The starting design is a 67-residue minibinder set against a SnoaL-like domain-containing protein from Intrasporangium, and it sits mainly on the target's N-terminal helix. Its N-terminal loop runs past target residues Arg8, Arg9, Glu19 and Ala70 to Leu72. Its first helix crosses Trp5 and Arg9 and continues to Trp81, Pro83 and Trp118, while its second helix covers Leu2, Val6 and Trp5. All structures and binding outcomes here come from computer modelling; nothing has been measured at the bench.

Target sequence: MLADWVWRRQVAKVHAAFEALDADRLVQFWPDDVVVEFQPGTPMAGEWRGRAEVTALFRALFAQNVSLRATLHHVAVQRPWSPTGTCTALVEWSAVERGRDGHTLDVRLVSVAELRHWKTVRTRDFFFDVPGVAAHFATVDLPPRQATAPATPTAA
Starting binder sequence: SDSGLPPLSPEDEALHDALVERLKKAKWAAWVLANSPDGSEDVQRRLAEARAEVASVLAQLEALENK

Predicted complex (target, then binder):
Amino acid sequence: MLADWVWRRQVAKVHAAFEALDADRLVQFWPDDVVVEFQPGTPMAGEWRGRAEVTALFRALFAQNVSLRATLHHVAVQRPWSPTGTCTALVEWSAVERGRDGHTLDVRLVSVAELRHWKTVRTRDFFFDVPGVAAHFATVDLPPRQATAPATPTAA
Amino acid sequence: SDSGLPPLSPEDEALHDALVERLKKAKWAAWVLANSPDGSEDVQRRLAEARAEVASVLAQLEALENK
Repeated sequence: MLADWVWRRQVAKVHAAFEALDADRLVQFWPDDVVVEFQPGTPMAGEWRGRAEVTALFRALFAQNVSLRATLHHVAVQRPWSPTGTCTALVEWSAVERGRDGHTLDVRLVSVAELRHWKTVRTRDFFFDVPGVAAHFATVDLPPRQATAPATPTAA
Repeated sequence: SDSGLPPLSPEDEALHDALVERLKKAKWAAWVLANSPDGSEDVQRRLAEARAEVASVLAQLEALENK
């Protein structure tokens, strides 16, 4: 379908930035108030708010890797031809990440991207291998983040 | 990156990107004109032009997809 073909190509550009391990390229068109959220159980769990904080996060995560190879499986987009550019993309993909310490992560994940005016305003990542993600990034020194997140974390 | 799609030439990649930007602009223009309270012949003509642009861009994207 034409919409699927166009959207797969757009997602591939995002994945190319991941494969280049280039945080500045990844966030270059994101708004100043972007929010990135990761699944609980990972070192980067919760919300990262604002382009500066998100860029620092991805720099730290990418610095763990020697390489990253992305494979796109499925894209589903709510309102793919929205005239206002307000839509939601659900992206199922895999990443094979080779770490500087010799650890290899091969993880399938779903990224949910919310767009407004065709810009990513929020992402939320869900991983099929949470222990694997935690192990891969266990030694990464994550940047500081603002204590502005609402909602009390789940006590477990 | 493995998108599951055949690669495009650099020229066709640039054309794809330009067509996507034209589509965004034309769909926005059509939406604004379609929701205008002004029913003048000028607004109706501009709406028809925006809709024709949408159709033209989609046809070009489809041709590029089938290349």

Each variant below is compared with the parent, meaning the best design so far. A variant becomes the new parent only where I say so.

Take Ser3→Leu/Leu61→Val first. This variant underperforms the parent in silico by a wide margin. In the parent, binder Ser3 makes a backbone H-bond to target Arg8, and binder Leu61 sits against target Leu2 and Val6. The model finds no reliable placement for the variant, so there are no new contacts to compare. Valine is smaller than leucine and may fill the space by Leu2 and Val6 less well, but the two swaps can't be separated here. The parent stays.

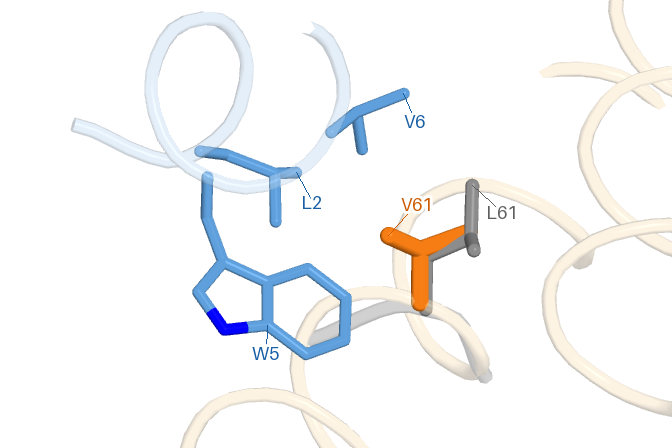
Close-up of Leu61→Val, with the parent side chain in gray, the new one in orange and target residues Leu2, Trp5 and Val6 in blue. Throughout, dashed lines are the polar contacts of just the one model drawn; the description keeps to bonds found in a majority of the models.

Now a single swap in the binder's loop, Pro6→Tyr. It is predicted to destabilize the complex severely. Pro6 makes only slight contact with target Arg9, so lost contacts can't account for the size of the drop, and the variant has no dependable pose to inspect. One possible reason is that proline is rigid and tyrosine is not, so the loop may lose its shape. The parent is unchanged.

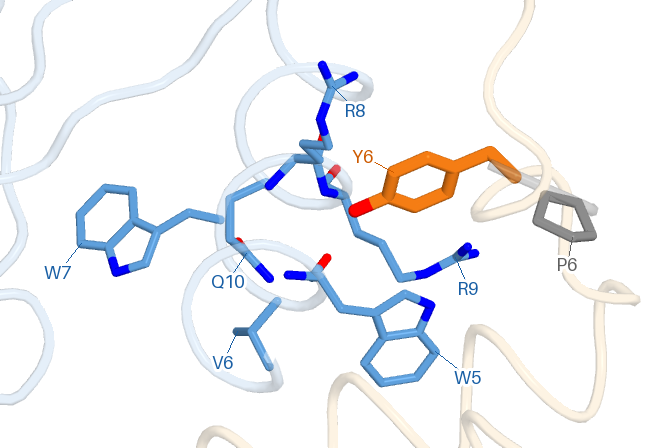
Close-up of Pro6→Tyr, with the variant laid onto the parent's pose, beside target residues Trp5, Val6, Trp7, Arg8, Arg9 and Gln10.

Lys24→Pro/Leu64→Phe changes one residue in each binder helix. Predicted affinity decreases sharply. Before the swaps, Lys24 lies against target Trp118 and Leu64 against target Trp5; afterwards the model can't place the binder with confidence. Proline disrupts helices, which probably matters at position 24, though the pair leaves the share of Leu64→Phe unknown. The parent is kept.

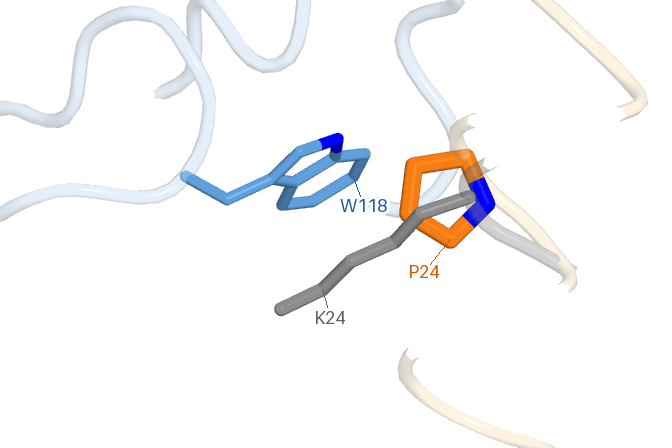
Close-up of Lys24→Pro, next to target residue Trp118.

With Trp28→Tyr/Leu58→Phe, the variant outperforms the parent in silico by a large margin and becomes the new parent. Binder Trp28 rests on target Thr84, whereas Tyr28 only grazes Pro83 and Thr84. On the second helix, Leu58 touches target Trp81, and Phe58 covers both Trp81 and Leu2. Elsewhere, Ser1 gains packing on Ala16, Asp2 loses its backbone pairing with Ala70 and its packing on Thr71, and Leu61 no longer reaches Val6. The larger aromatic ring at 58 may suit this greasy patch, but the swaps come as a pair, so neither can claim the gain.

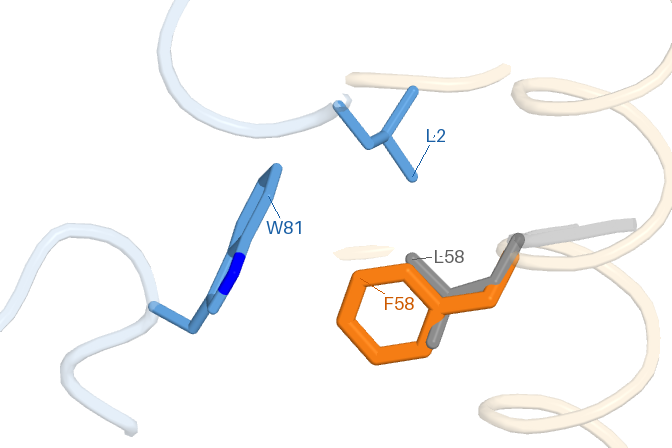
Close-up of Leu58→Phe, with target residues Leu2 and Trp81.

Ser1→Lys/Lys27→Val/Glu65→Phe is built on that new parent, and it is predicted to destabilize the complex strongly. In the parent, the Ser1 side chain H-bonds to the backbone of target Ala12, its backbone H-bonds to Glu19, and it packs against His15 and Ala16. Lys27 H-bonds through its side chain to the backbone of Trp81 and lies along Trp81 and Pro83, while Glu65 rests on Leu2 and Trp5. The variant yields no trustworthy pose. Valine can't replace the side-chain H-bond of Lys27, which may be part of the problem, but three swaps at once hide the main cause. The parent stays.

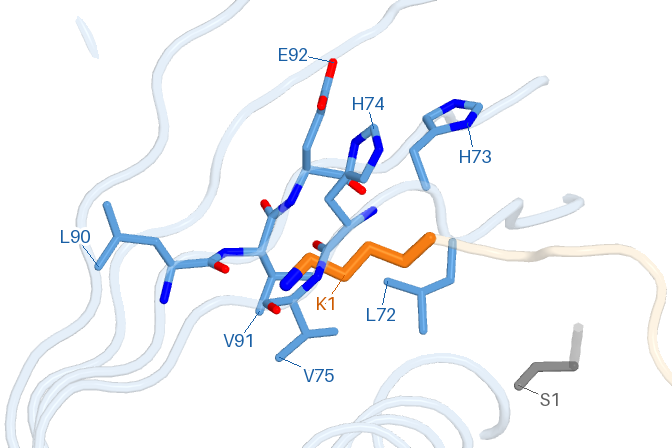
Close-up of Ser1→Lys, with the variant laid onto the parent's pose, near target residues Leu72, His73, His74, Val75, Leu90, Val91 and Glu92.

Leu8→Ile is about as small as a swap gets, yet the variant underperforms heavily in silico. Leu8 sits in the binder's loop against target Trp5 and Arg9, and with isoleucine the model no longer settles on a pose. The two side chains are equally greasy and equal in size but branch differently, so shape may be what counts here. The parent's contacts alone don't explain so large a fall, and the parent is retained.

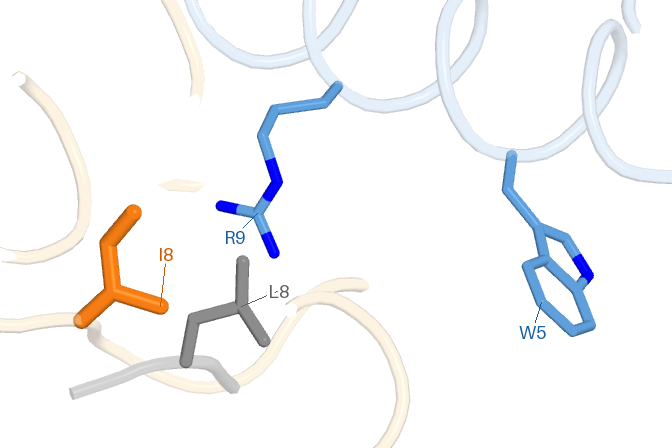
Close-up of Leu8→Ile, with target residues Trp5 and Arg9.

For Ser1→Thr/Leu8→Met/Tyr28→Ser, predicted affinity again decreases greatly, although this time the pose can be read. Thr1 keeps the backbone H-bond to target Glu19 and adds a side-chain one to it; its side chain also H-bonds to the backbone of Ala16 and packs on Ala12 and His15. Met8 still covers Trp5 and Arg9. Ser28 grazes Pro83 but no longer Thr84, and Asp2 regains its backbone pairing with Ala70 and its packing on Thr71. On paper that is no poorer an interface, so the contacts don't explain the result. The parent carries on.

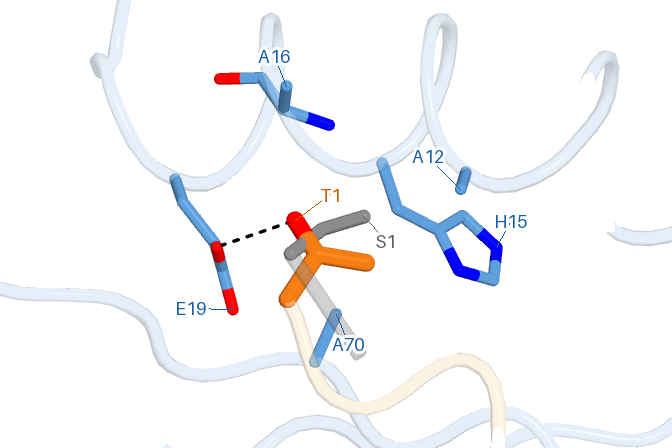
Close-up of Ser1→Thr, with target residues Ala12, His15, Ala16, Glu19 and Ala70.

His16→Leu sits on the binder's first helix, facing target Trp5 and Arg9. This variant is predicted to stabilize the complex, a clear gain, and it is the new parent. Leu16 touches the same two target residues as His16 did, while binder Glu13 gives up its salt bridge with Arg9. Because this is a lone swap, the gain belongs to it. A likely reason is that nonpolar leucine suits the face of Trp5 better than polar histidine does.

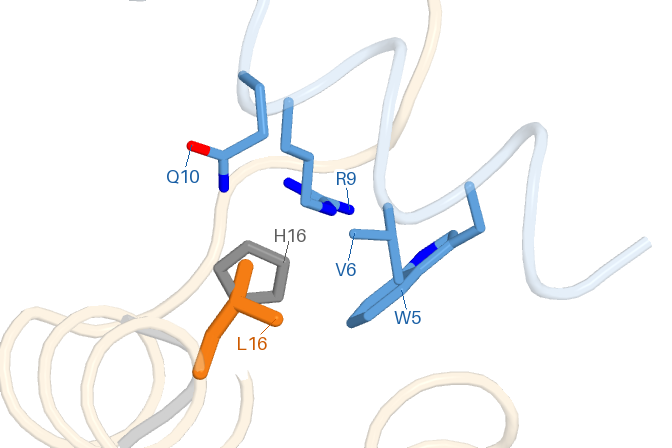
Close-up of His16→Leu, with target residues Trp5, Val6, Arg9 and Gln10.

Leu16→Phe/Val20→Leu/Leu61→Met comes out level with the parent in silico. Phe16 spreads from Trp5 and Arg9 to Val6 and Gln10 as well. Leu20 packs on Gln10, where Val20 only brushes Val6 and Gln10, and Met61 stays on Leu2 as Leu61 did. Asp2 recovers its contacts with Ala70 and Thr71, but Ser3 loses its packing on Arg8. The extra contact bought by larger side chains brings no predicted benefit here, perhaps because small gains and losses cancel. The parent is not replaced.

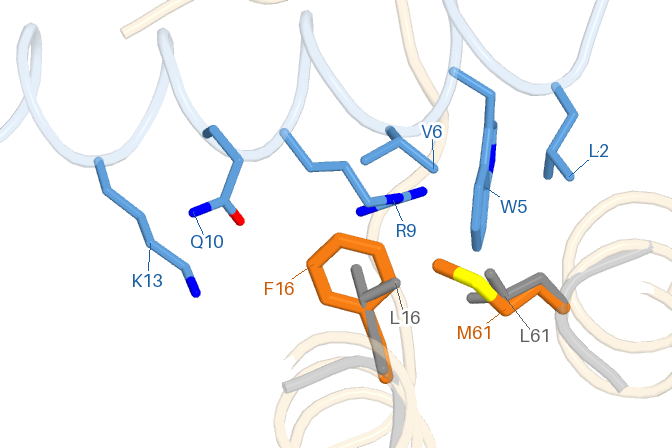
Close-up of Leu16→Phe and Leu61→Met, with target residues Leu2, Trp5, Val6, Arg9, Gln10 and Lys13.

Going smaller at the same position, Leu16→Val leaves predicted affinity essentially unchanged. Val16 still covers target Trp5 but lets go of Arg9, and binder Glu13 regains its salt bridge with Arg9. That charge pair may offset the smaller greasy contact. The parent keeps Leu16.

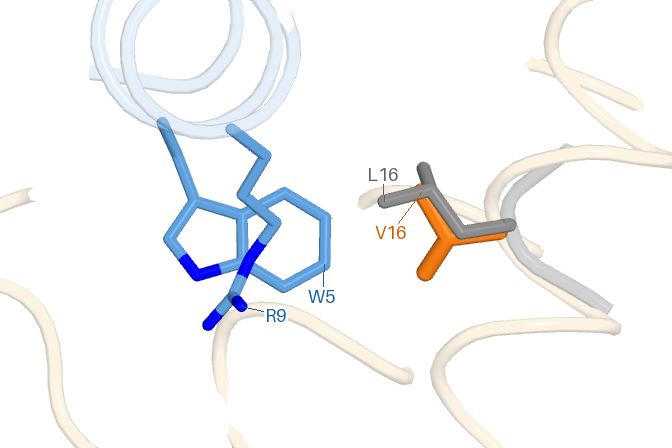
Close-up of Leu16→Val, with target residues Trp5 and Arg9.

Leu8→Glu/Leu61→Phe/Glu65→Phe is predicted to destabilize the complex by a wide margin. Glu8 has no lasting contact with the target, where Leu8 covers Trp5 and Arg9. Phe61 holds Leu2 and adds Val6, and Phe65 keeps Leu2 and Trp5. In the loop, Ser3 loses its packing on Arg8 and Pro6 its backbone H-bond to Arg9. A charged side chain is a poor substitute for leucine beside Trp5, so position 8 is a reasonable suspect, though not an isolated one. The parent remains.

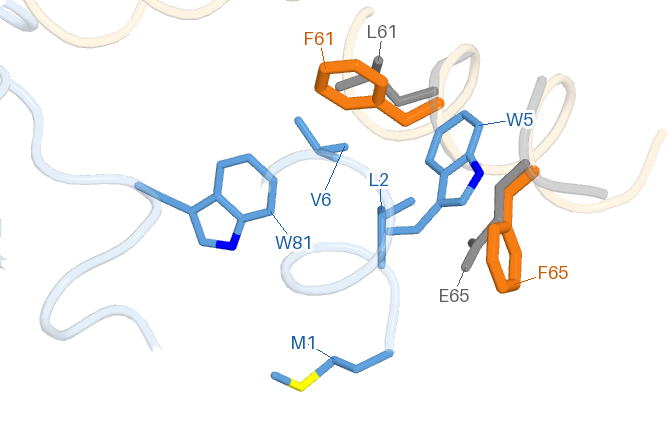
Close-up of Leu61→Phe and Glu65→Phe, with target residues Met1, Leu2, Trp5, Val6 and Trp81.

In Leu23→Ile/Glu62→Ile, one swap falls on each helix, and the variant underperforms the parent in silico. Ile23 still packs against target Trp81, and Ile62 touches Leu2 as lightly as Glu62 did. Binder Glu13 gains a salt bridge with target Lys13, but binder Lys27 loses its side-chain H-bond to the backbone of Trp81. That lost polar contact may contribute; which swap is responsible stays open. The parent is unchanged.

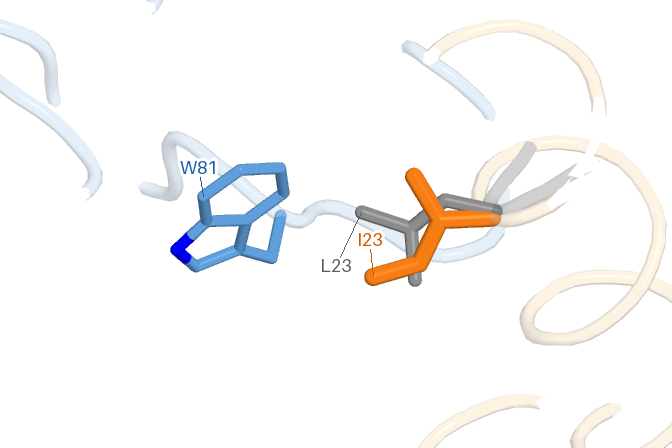
Close-up of Leu23→Ile, with target residue Trp81.

Ser3→Trp puts a large aromatic ring in the binder's loop, and predicted affinity falls steeply. Ser3 H-bonds to target Arg8 through its backbone and packs on it too. Trp3 loses both contacts and lies on Thr71 instead. The likely reason is bulk: tryptophan is far larger than serine and may not fit where the loop runs close to Arg8. The parent keeps its serine.

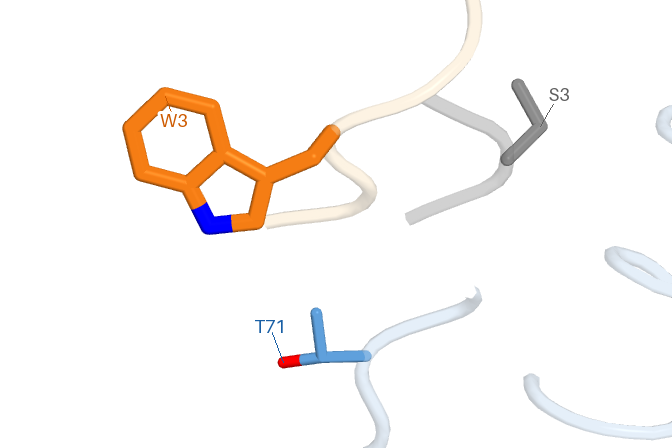
Close-up of Ser3→Trp, with the parent binder laid onto the new pose, beside target residue Thr71.

The variant Leu16→Phe/Leu33→His/Glu65→Met outperforms the parent in silico by a clear margin and takes over as the new parent. Phe16 again covers Trp5, Val6, Arg9 and Gln10. Met65 keeps Leu2 and Trp5 and adds Met1, while position 33 has no steady contact with the target before or after. Asp2 regains Ala70 and Thr71, and Ser3 loses its packing on Arg8. Trading a charged glutamate for greasy methionine beside Met1, Leu2 and Trp5 makes chemical sense, but the gain belongs to the set of three.

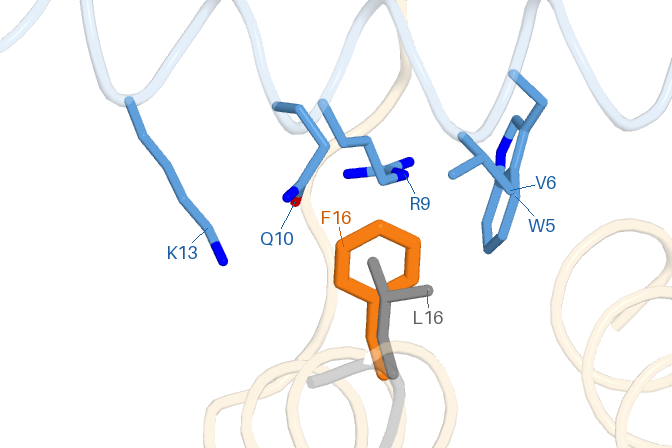
Close-up of Leu16→Phe, with target residues Trp5, Val6, Arg9, Gln10 and Lys13.

Asp2→Tyr/Lys27→Glu is predicted to destabilize the complex, plainly though not drastically. Asp2 pairs backbone to backbone with target Ala70 and Leu72 and packs on Thr71; Tyr2 packs on Ala12, Ala70 and Leu72 without that pairing. Glu27 keeps Pro83 but loses both the H-bond to the Trp81 backbone and the packing on Trp81. Nearby, Ser1 loses His15 and its H-bond to Glu19, and Ser3 its H-bond to Arg8. The loss of several H-bonds together probably costs more than the tyrosine's packing returns, though the two swaps can't be told apart. The parent stays.

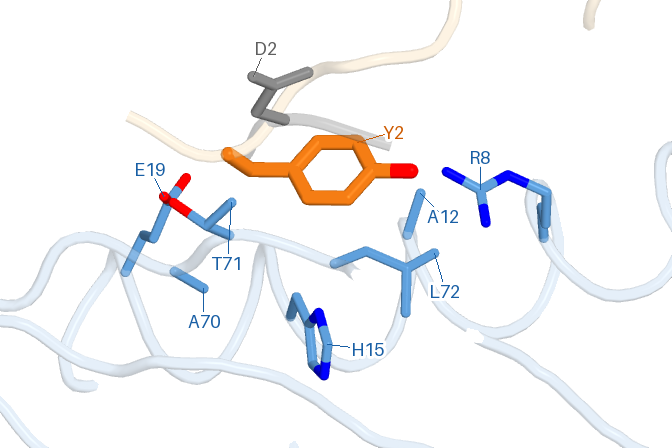
Close-up of Asp2→Tyr, with target residues Arg8, Ala12, His15, Glu19, Ala70, Thr71 and Leu72.

With Asp17→Gly/Tyr28→His, the variant also underperforms the parent in silico. Asp17 forms a salt bridge with target Lys13, and Gly17 has no steady contact at all. His28 grazes Pro83 just as Tyr28 did. Binder Glu13 gains a salt bridge with Arg9 and Leu61 reaches Val6 again, while Ser1 loses His15. Glycine has no charge to offer Lys13, which may explain part of the drop, but the pairing with Tyr28→His leaves doubt. The parent is kept.

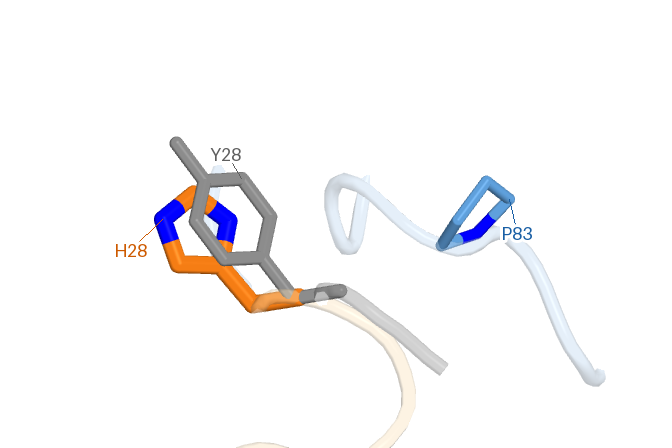
Close-up of Tyr28→His, with target residue Pro83.

That leaves the variant carrying Phe16, Tyr28, His33, Phe58 and Met65 as the best overall, and it is predicted to bind far better than the starting design.

Best binder sequence: SDSGLPPLSPEDEALFDALVERLKKAKYAAWVHANSPDGSEDVQRRLAEARAEVASVFAQLEALMNK

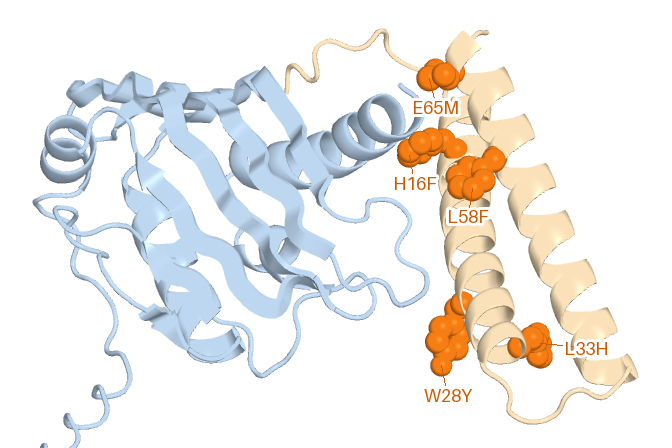
The whole final complex, with the target in pale blue, the binder in pale orange and the side chains that differ from the start as orange spheres.

So what does this target want from a binder? The predictions favor a greasy surface over target Leu2, Trp5 and Trp81. Position 16 is the best-supported case: leucine alone beats histidine, valine matches leucine, and phenylalanine is level in one set and part of a gain in another. Phe58 and Met65 also belong to improved sets, so they are sensible choices but not individually proven. Phenylalanine at 65 appears only in sets that do poorly.

The loop looks far less forgiving. Keep Leu8, since isoleucine alone is heavily penalized and methionine and glutamate both appear in losing sets. Keep Pro6, and keep Ser3 small, as tryptophan alone does badly there. Asp2 is best left in place for its backbone pairing with Ala70 and Leu72.

Around the edge, the predictions favor polar side chains with a definite partner: Asp17 opposite Lys13, and Lys27 for the Trp81 backbone. Each was changed only alongside other swaps, so hold those two more loosely. Avoid bulk at position 3, a charge at position 8 and, probably, proline within the first helix. And don't judge a swap by its contact list alone: several variants here keep or gain contacts and still lose predicted affinity.